An exposed β-strand beside a helix poses two chemical problems for a binder. The backbone amides and carbonyls along the strand need hydrogen-bond partners, while the neighboring side chains, some polar and some oily, need a surface that matches them in shape and character. Such a site occurs on HypA, a bacterial nickel metallochaperone involved in hydrogenase maturation, and the binder here is a nanobody. All structures and changes in binding described below come from computation, not experiment.

The target sequence is: MHEQSLINNLMDKIAEQAKIHGANKVTEVHVWLGALSHMSPEHFKEHFDISAKDTLTDGAKLKIETSTDIHDPNAHDILLRNVQIEIEGE

The starting nanobody is: QVQLQESGGGLVQAGGSLRLSCAASGTISSIKWMGWYRQAPGKEREFVATITSGGSTNYADSVKGRFTISRDNAKNTVYLQMNSLKPEDTAVYYCAVGTGGSGRKYWITFYWGQGTQVTVSS

Computed backbone of the complex, before any changes:
Amino acid sequence: MHEQSLINNLMDKIAEQAKIHGANKVTEVHVWLGALSHMSPEHFKEHFDISAKDTLTDGAKLKIETSTDIHDPNAHDILLRNVQIEIEGE
Amino acid sequence: QVQLQESGGGLVQAGGSLRLSCAASGTISSIKWMGWYRQAPGKEREFVATITSGGSTNYADSVKGRFTISRDNAKNTVYLQMNSLKPEDTAVYYCAVGTGGSGRKYWITFYWGQGTQVTVSS
């Protein structure tokens, strides 16, 4: 499915960031949903929470911004904006 | 605020080489890593390579041995040397940077360039 592929890609990006920064935990994730990604915030959250389970991102707070601009170059995609991490001993 | 200026894309035959550049400006003191992602028509944006401010590199399996990422810290510029190019490498290549912080908890903010087209003909 296109939507699960988008979620998997996002989770890979988050995991790579955890590796780069030496993070033990990801506590908050901010994403932007393109107008043609065909995901509501609720649908995105459901898939995100399932995919995050038992990873460093499990239980992370999620903030979702959406776009209505179908002409945006990123309209079909989900963009990672910000990630809050914790390092060692949490 | 970080601004990114990409260059070096183009059309090349399979087996050829290209070198991409991305210069960062603005509030660059907080940059922890720089790198490249790519997006082929009809596909999601995928990781290609990163280099940290300390010089540590990471590559996607699909490009290992063919692509080399490097950085000029004085110019805050990241390069991607792409050798042995294949039609599958055809994509828009996006420069990306991420901030870092200090201490036990901090935010990473992502900045993206506008992309440069790489087309590899067979």
């Amino acid at each position: 499915m296109h939507e699960q592929s988008l979620i998997n890609n996002l989770m890979d990006k988050i995991a790579e960031q955890a590796k780069i920064h030496g993070a033990n935990k990801v506590t908050e994730v901010h994403v932007w949903l393109g107008a043609l990604s065909h995901m509501s915030p609720e649908h995105f959250k459901e898939h995100f929470d399932i995919s995050a389970k038992d990873t460093l991102t499990d239980g992370a707070k999620l903030k979702i911004e959406t776009s209505t601009d179908i002409h945006d170059p990123n309209a079909h995609d989900i963009l990672l904006r910000n990630v809050q991490i914790e390092i060692e001993g949490e | 605020q970080v601004q990114l200026q990409e260059s070096g894309g183009g059309l090349v035959q399979a087996g050829g080489s290209l070198r991409l550049s991305c210069a960062a400006s603005g509030t660059i003191s907080s940059i922890k890593w720089m790198g490249w992602y790519r997006q082929a028509p009809g596909k999601e944006r995928e990781f290609v390579a990163t280099i940290t401010s300390g010089g540590s590199t990471n590559y996607a399996d699909s490009v290992k041995g063919r692509f080399t990422i490097s950085r000029d810290n004085a110019k805050n510029t990241v390069y991607l040397q792409m050798n042995s190019l294949k039609p599958e490498d055809t994509a828009v290549y996006y420069c990306a940077v991420g901030t870092g912080g200090s201490g036990r908890k901090y935010w990473i903010t992502f900045y993206w360039g506008q992309g440069t087209q790489v087309t590899v003909s067979s």

Numbering runs sequentially along each chain, without an antibody numbering scheme. At the start, the nanobody's CDR3 loop pairs its backbone with the target's Arg81, Val83, Ile85 and Ile87, while CDR1, CDR2 and the framework meet the helix that carries the target's Gln17, Ile20 and His21. Every substitution is made in the nanobody, and each variant is compared with the template, the best design so far.

The first variant changes Asn58 to Thr, Gly100 to His and Phe110 to Tyr, and is predicted to bind much more weakly. In the template, Asn58 in CDR2 hydrogen-bonds to the target's Glu16, Gly100 grazes its His21, and Phe110 rests on its Gln17, Leu80, Asn82 and Val83. An added hydroxyl may suit that partly oily patch poorly, but the variant has no reliable modelled pose in which to check.

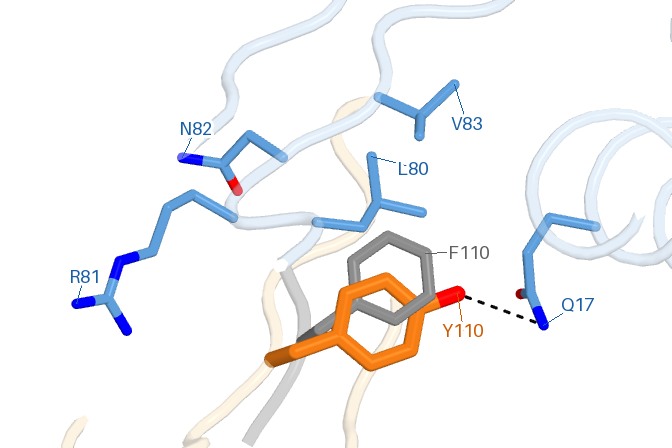
Phe110 to Tyr near the target's Gln17, Leu80 and Val83, with the old side chain in gray, the new one in orange and target residues in blue. These views use one predicted model apiece and draw its polar contacts as dashes; the discussion ignores those that don't recur across predictions.

Changing Lys105 to Tyr, Ile108 to Val and Thr109 to Phe, all in CDR3, sends computed binding far down. The variant gives up the lysine's salt bridge to the target's Glu86, shortens the side chain lying on its His21 and Ile85, and removes the threonine that hydrogen-bonds to its Asn82. No dependable pose emerges to show which change matters.

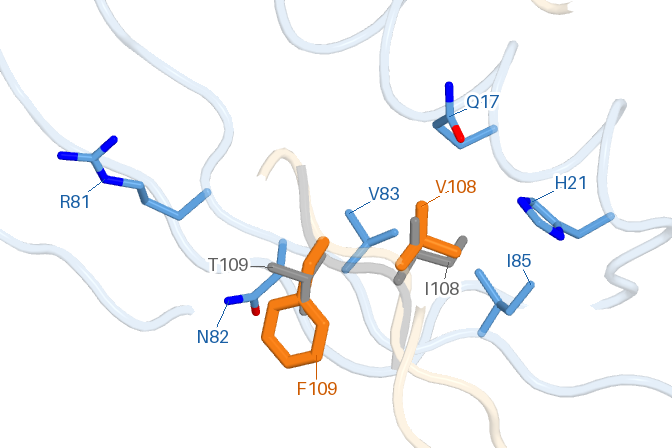
Ile108 to Val and Thr109 to Phe, with the target's His21, Asn82 and Ile85.

A variant with Lys105 to Thr and Phe110 to Thr scores far below the template, and its placement is uncertain. Threonine can supply neither the charge that pairs with the target's Glu86 nor the broad ring that covers its Gln17 and Leu80. The likely cost is surface left uncovered.

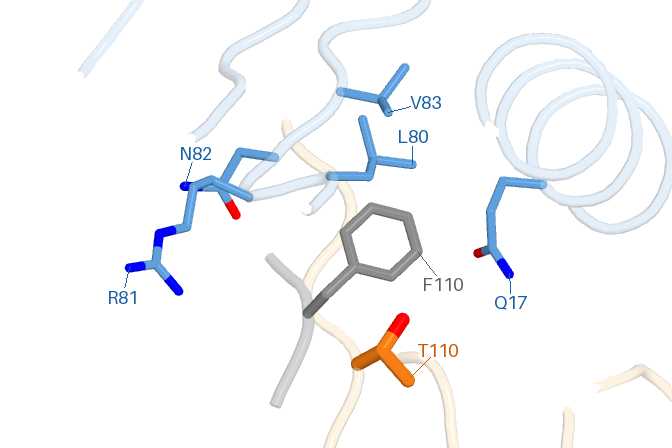
Phe110 to Thr beside the target's Gln17, Leu80 and Val83.

With Lys105 to Thr, Thr109 to Phe and Phe110 to Thr together, the nanobody is predicted to bind much more tightly. Thr105 trades the salt bridge for a hydrogen bond to the target's Gln84. Phe109 lies against the target's Gln17 and Asn82, and its backbone bonds to the latter, while Thr110 only brushes the surface. The pose shifts: CDR1 loses some contacts, but framework residues Tyr37, Glu44 and Phe47 gain, respectively, a hydrogen bond to the target's Gln17, a salt bridge to its Lys13 and packing on its Ile20.

Only Phe109 separates this variant from the preceding one, so it is decisive in this background, probably by replacing the ring lost from position 110. Its earlier appearance beside Phe110, Tyr105 and Val108 suggests that context matters. All three substitutions pass into the new template.

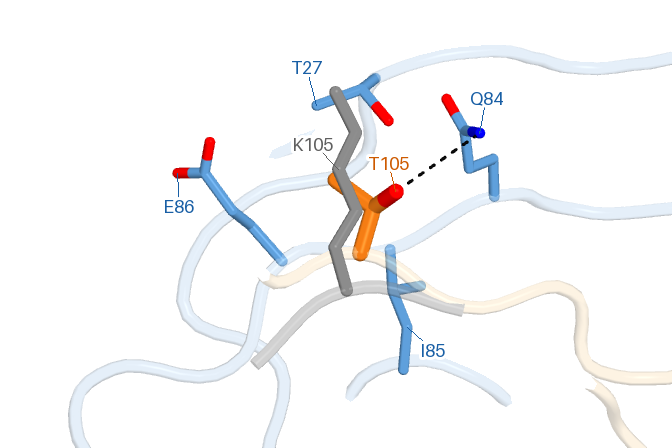
Lys105 to Thr, with the target's Thr27, Gln84 and Glu86.

Tyr106 to Leu with Ile108 to Thr is predicted to be very harmful. Tyr106 leans on the target's Ile87, and Ile108 fits among its Gln17, His21, Val83 and Ile85. Both pair with the target strand through their backbones. Smaller side chains, one of them polar, may shelter those bonds less well, though no trustworthy pose is found.

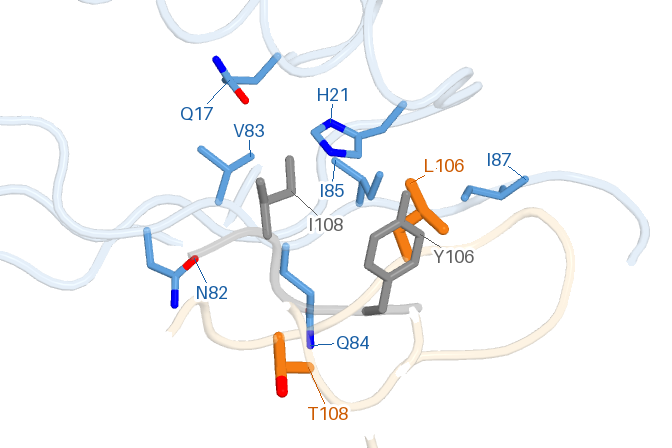
Tyr106 to Leu and Ile108 to Thr, laid onto the template's pose near the target's His21, Val83, Ile85 and Ile87.

When Trp107 goes to Phe and Phe109 to Tyr, computed binding drops sharply. The smaller ring at 107 keeps the target's Glu28, Asn82 and Gln84 but no longer reaches its His30 or Val83. Tyr109 retains the old contacts and adds a hydrogen bond to the target's Gln17. Lost tryptophan coverage is a plausible cause, although the hydroxyl could carry its own cost.

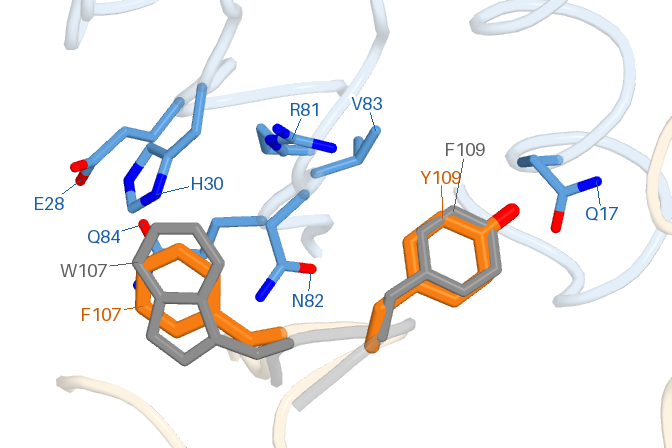
Trp107 to Phe and Phe109 to Tyr, with the target's Gln17, Glu28, His30 and Asn82.

The combination of Lys32 to Tyr, Trp33 to Leu and Thr105 to Tyr scores well below the template. In CDR1, position 32 stays clear of the target and Leu33 still touches its His21. Tyr105 spreads over the target's Thr27, Gln84 and Glu86 but forfeits the hydrogen bond to Gln84. The nanobody's Glu44 also comes near the target's Asp77, and these like charges may repel.

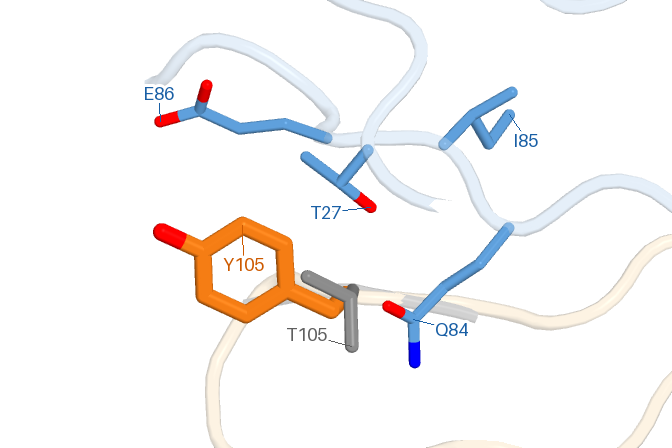
Thr105 to Tyr among the target's Thr27, Gln84 and Glu86.

Substituting Asn58 to Leu, Gly101 to Ile and Tyr106 to Phe gives a nanobody predicted to bind far more weakly. Leu58 touches the target's Ile20 but cannot hydrogen-bond to its backbone as asparagine does. Ile101 settles on the target's Gln84, and Thr105 loses its bond to that residue. Phe106 preserves the strand pairing and lies on the target's Ile85 and Ile87. The added nonpolar contact apparently fails to repay the lost hydrogen bonds.

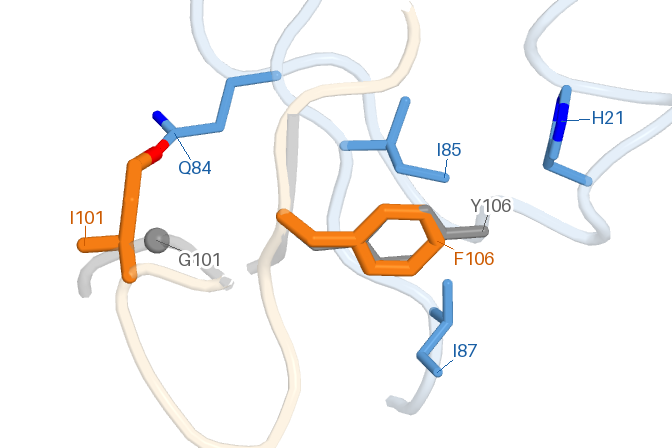
Gly101 to Ile and Tyr106 to Phe, with the target's Gln84, Ile85 and Ile87.

Thr105 to Tyr, Phe109 to Thr and Thr110 to Met together lower computed binding greatly. Tyr105 hydrogen-bonds to the target's Glu86 in place of Gln84. Thr109 bonds to its Asn82, and Met110 covers its Gln17 and Leu80 and pairs with the backbone of Arg81, much as in the starting design. The pose shifts and the nanobody's Glu44 loses its salt bridge to the target's Lys13, suggesting that bulk at 110 seats the binder less favorably than a ring at 109.

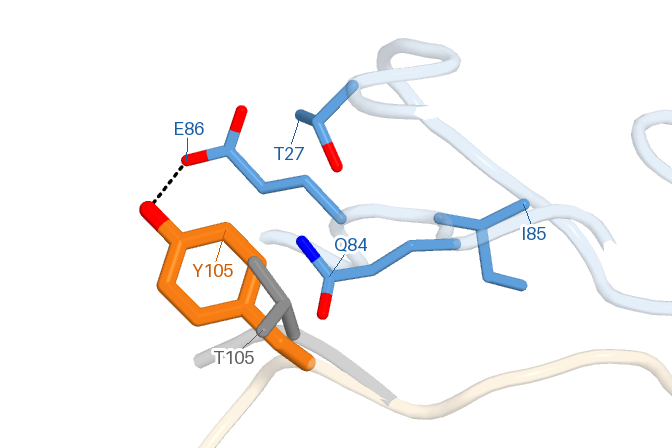
Thr105 to Tyr, shown with the target's Gln84, Ile85 and Glu86.

A large predicted loss of binding follows Arg104 to Tyr with Phe109 to Tyr. Where arginine only skims the end of the target strand, Tyr104 pairs with the backbone of Ile87 and touches Gly89. Tyr109, however, leaves the target's Gln17. As the pose moves, CDR1 regains contact with the helix, but the framework loses its hold on the target's Lys13, Gln17 and Ile20, which appears to be a poor exchange.

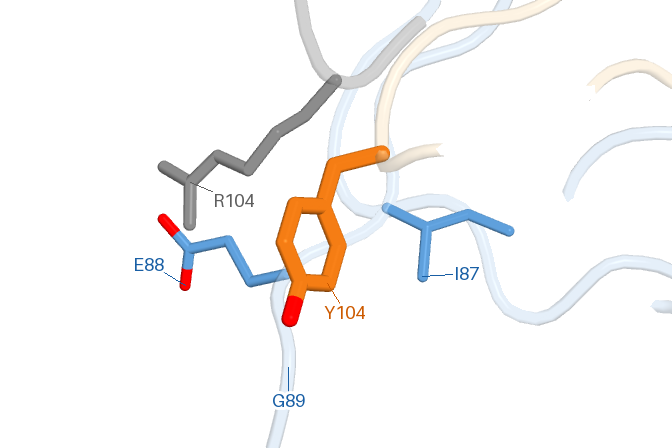
Arg104 to Tyr beside the target's Ile87, Glu88 and Gly89.

Asn58 to Leu paired with Phe109 to Glu is predicted to be strongly harmful, and yields no credible pose. Leucine removes the hydrogen bond to the backbone of the target's Ile20. Glutamate puts a charge where a ring lay against the target's Gln17 and Asn82, and stripping water from a carboxylate is generally costly.

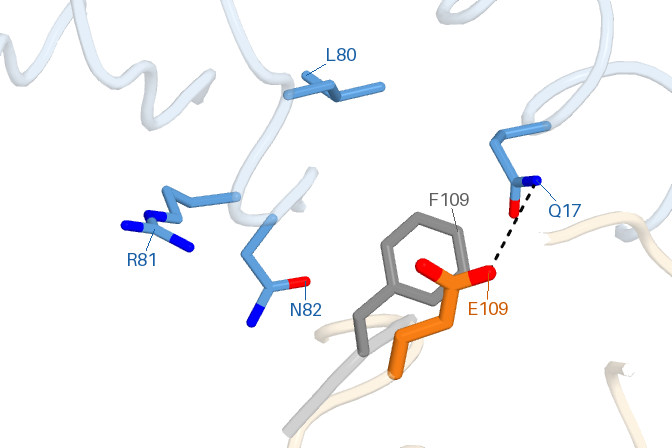
Phe109 to Glu near the target's Gln17, Arg81 and Asn82.

The variant carrying Trp33 to His, Thr105 to Glu and Ile108 to Leu scores below the template. His33 still meets the target's His21, and Leu108 keeps the isoleucine's contacts. Glu105 touches the target's Thr27 and Gln84 without the threonine's hydrogen bond. That loss, or an acid placed near the target's Glu86, may account for the decline.

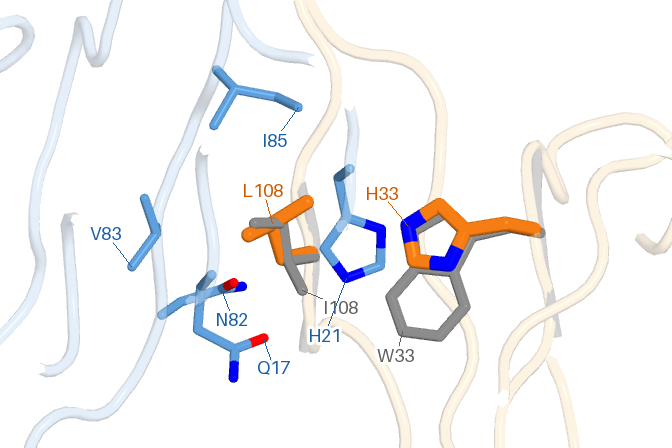
Trp33 to His and Ile108 to Leu, with the target's Gln17, His21, Val83 and Ile85.

Computed binding falls steeply with Arg104 to Ile and Ile108 to Lys. Arg104 has little contact to lose, whereas Ile108 sits against the target's nonpolar Val83 and Ile85. A charge there is the likelier problem, although the complex cannot be modelled with confidence.

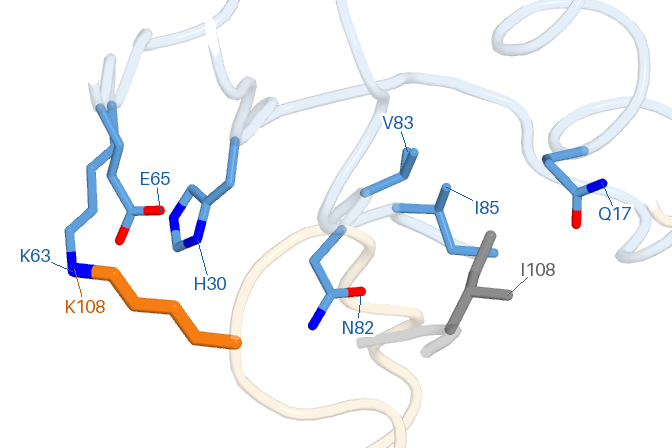
Ile108 to Lys, laid onto the template's pose, with the target's Gln17, Asn82, Val83 and Ile85.

With Arg104 to Thr, Ile108 to Val and Phe109 to Tyr, the nanobody is predicted to bind more weakly. Thr104 gains a backbone bond to the target's Ile87. The shorter Val108 stops packing on its Gln17 and Val83, and Tyr109 bonds to its Asn82 but leaves Gln17. CDR1 again gains helix contacts while the framework releases the target's Lys13, Gln17 and Ile20. Extending the strand pairing seems insufficient compensation.

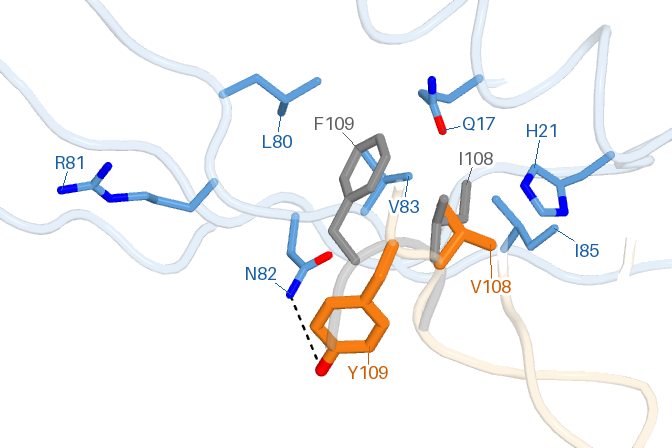
Ile108 to Val and Phe109 to Tyr, with the target's Gln17, His21, Asn82 and Ile85.

Tyr106 to Ile plus Phe109 to Ile scores far below the template. The flat rings that lie on the target's Ile87 and on its Gln17 and Asn82 both give way to branched side chains. Hydrophobicity alone may not be enough at these positions, but no convincing pose is available to confirm this.

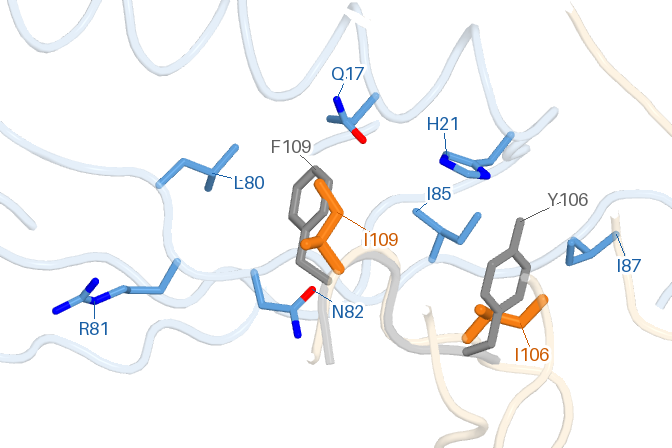
Tyr106 to Ile and Phe109 to Ile near the target's Gln17, Asn82 and Ile87.

Trp33 to Tyr with Gly100 to Tyr is predicted to be helpful. Tyr33 touches the target's His21 as tryptophan did, and Tyr100, like glycine, makes no lasting contact, so neither directly explains the gain. Elsewhere, the nanobody's Glu44 adds a hydrogen bond to the target's Asn9, and Phe109 extends onto its Leu80 and Arg81. The pair may act indirectly by adjusting the loops. Both substitutions are carried into the template.

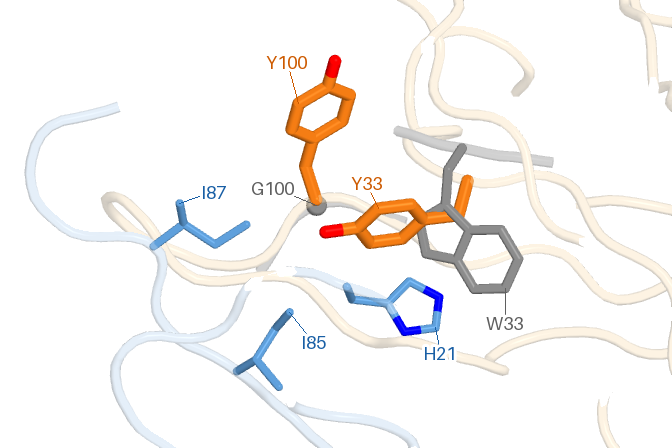
Trp33 to Tyr and Gly100 to Tyr, with the target's His21, Ile85 and Ile87.

Changing Arg104 to Val and Phe109 to Ile brings computed binding far down and leaves the pose unresolved. Arg104 only brushes the target, but Phe109 now spans its Gln17, Leu80, Arg81 and Asn82. Isoleucine probably cannot cover so wide a patch.

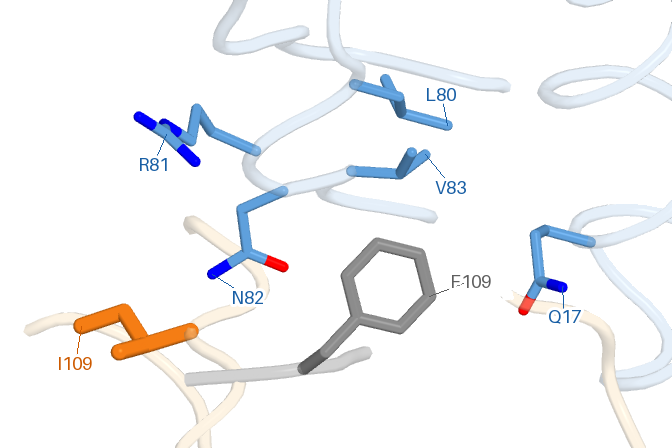
Phe109 to Ile, laid onto the template's pose beside the target's Gln17, Leu80, Arg81 and Asn82.

A nanobody with Asn58 to Leu and Tyr106 to Asn is predicted to bind much more weakly. Position 58 loses the amide that bonds to the backbone of the target's Ile20, while 106 presents a small polar group to its oily Ile87. Either mismatch could matter, and no reliable pose distinguishes them.

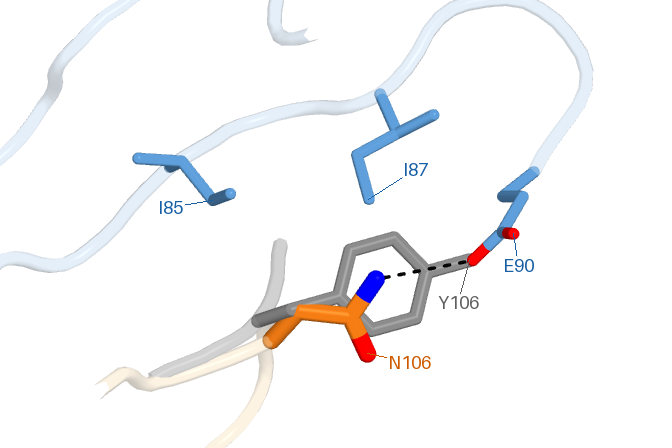
Tyr106 to Asn, with the target's Ile85, Ile87 and Glu90.

Tyr106 to Leu with Ile108 to Val scores far below the template. The strand pairing survives, and Val108 keeps the same partners as isoleucine. Leu106 moves from the target's Ile87 to its His21 and Ile85. The nanobody's Thr105 gains contact with the target's Ile85 and Glu86, but Phe109 withdraws from its Leu80 and Arg81. Looser packing at both ends of the paired strand may contribute, though these modest changes hardly explain so large a loss.

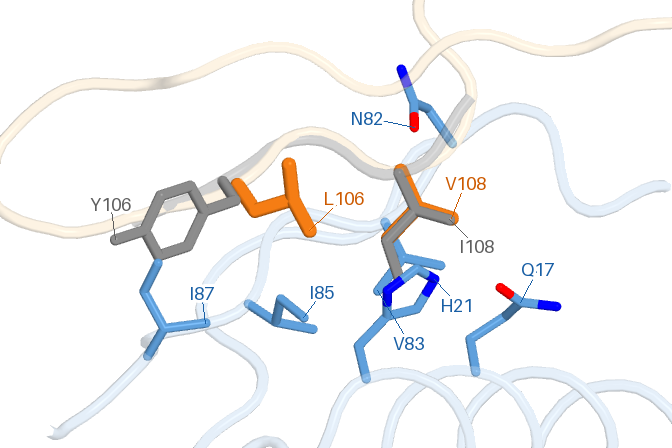
Tyr106 to Leu and Ile108 to Val, with the target's His21, Val83, Ile85 and Ile87.

The best design overall therefore carries Trp33 to Tyr, Gly100 to Tyr, Lys105 to Thr, Thr109 to Phe and Phe110 to Thr. It is predicted to bind much more tightly than the starting nanobody, with a confidently modelled interface.

Its sequence is: QVQLQESGGGLVQAGGSLRLSCAASGTISSIKYMGWYRQAPGKEREFVATITSGGSTNYADSVKGRFTISRDNAKNTVYLQMNSLKPEDTAVYYCAVGTYGSGRTYWIFTYWGQGTQVTVSS

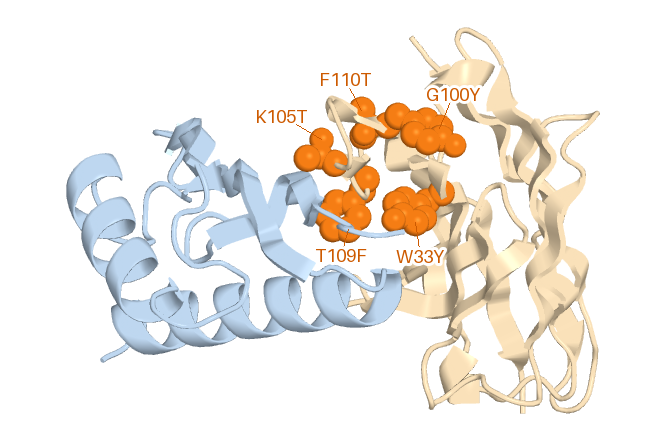
The whole final complex, with the target in pale blue, the nanobody in pale orange and side chains that differ from the start as orange spheres.

For this target, the predictions favor a CDR3 that pairs with the backbone of the target's Val83 and Ile85 and packs closely on both sides of that strand. They favor a small hydrogen-bonding Thr105 at the target's Gln84, an aromatic Tyr106 on its Ile87, a broad Trp107 reaching its Glu28 and His30, and a nonpolar Ile108 between strand and helix. A phenylalanine at 109, with a small neighbor at 110, covers the target's Gln17 and Leu80 through Asn82. Along the target helix, the preferred pose sets the nanobody's Glu44 at Asn9 and Lys13, Tyr37 at Gln17, Phe47 and Asn58 at Ile20, and Tyr33 at His21.

The predictions disfavor polar or charged side chains at 108, a charge at 109, smaller rings or aliphatic replacements at 106, 107 and 109, and giving up the hydrogen bonds at 58 and 105 for extra bulk. Because substitutions come in groups, most of these preferences are inferences. The broader pattern is that a new local contact does not improve computed binding when it comes with a loss of the framework's hold on the helix.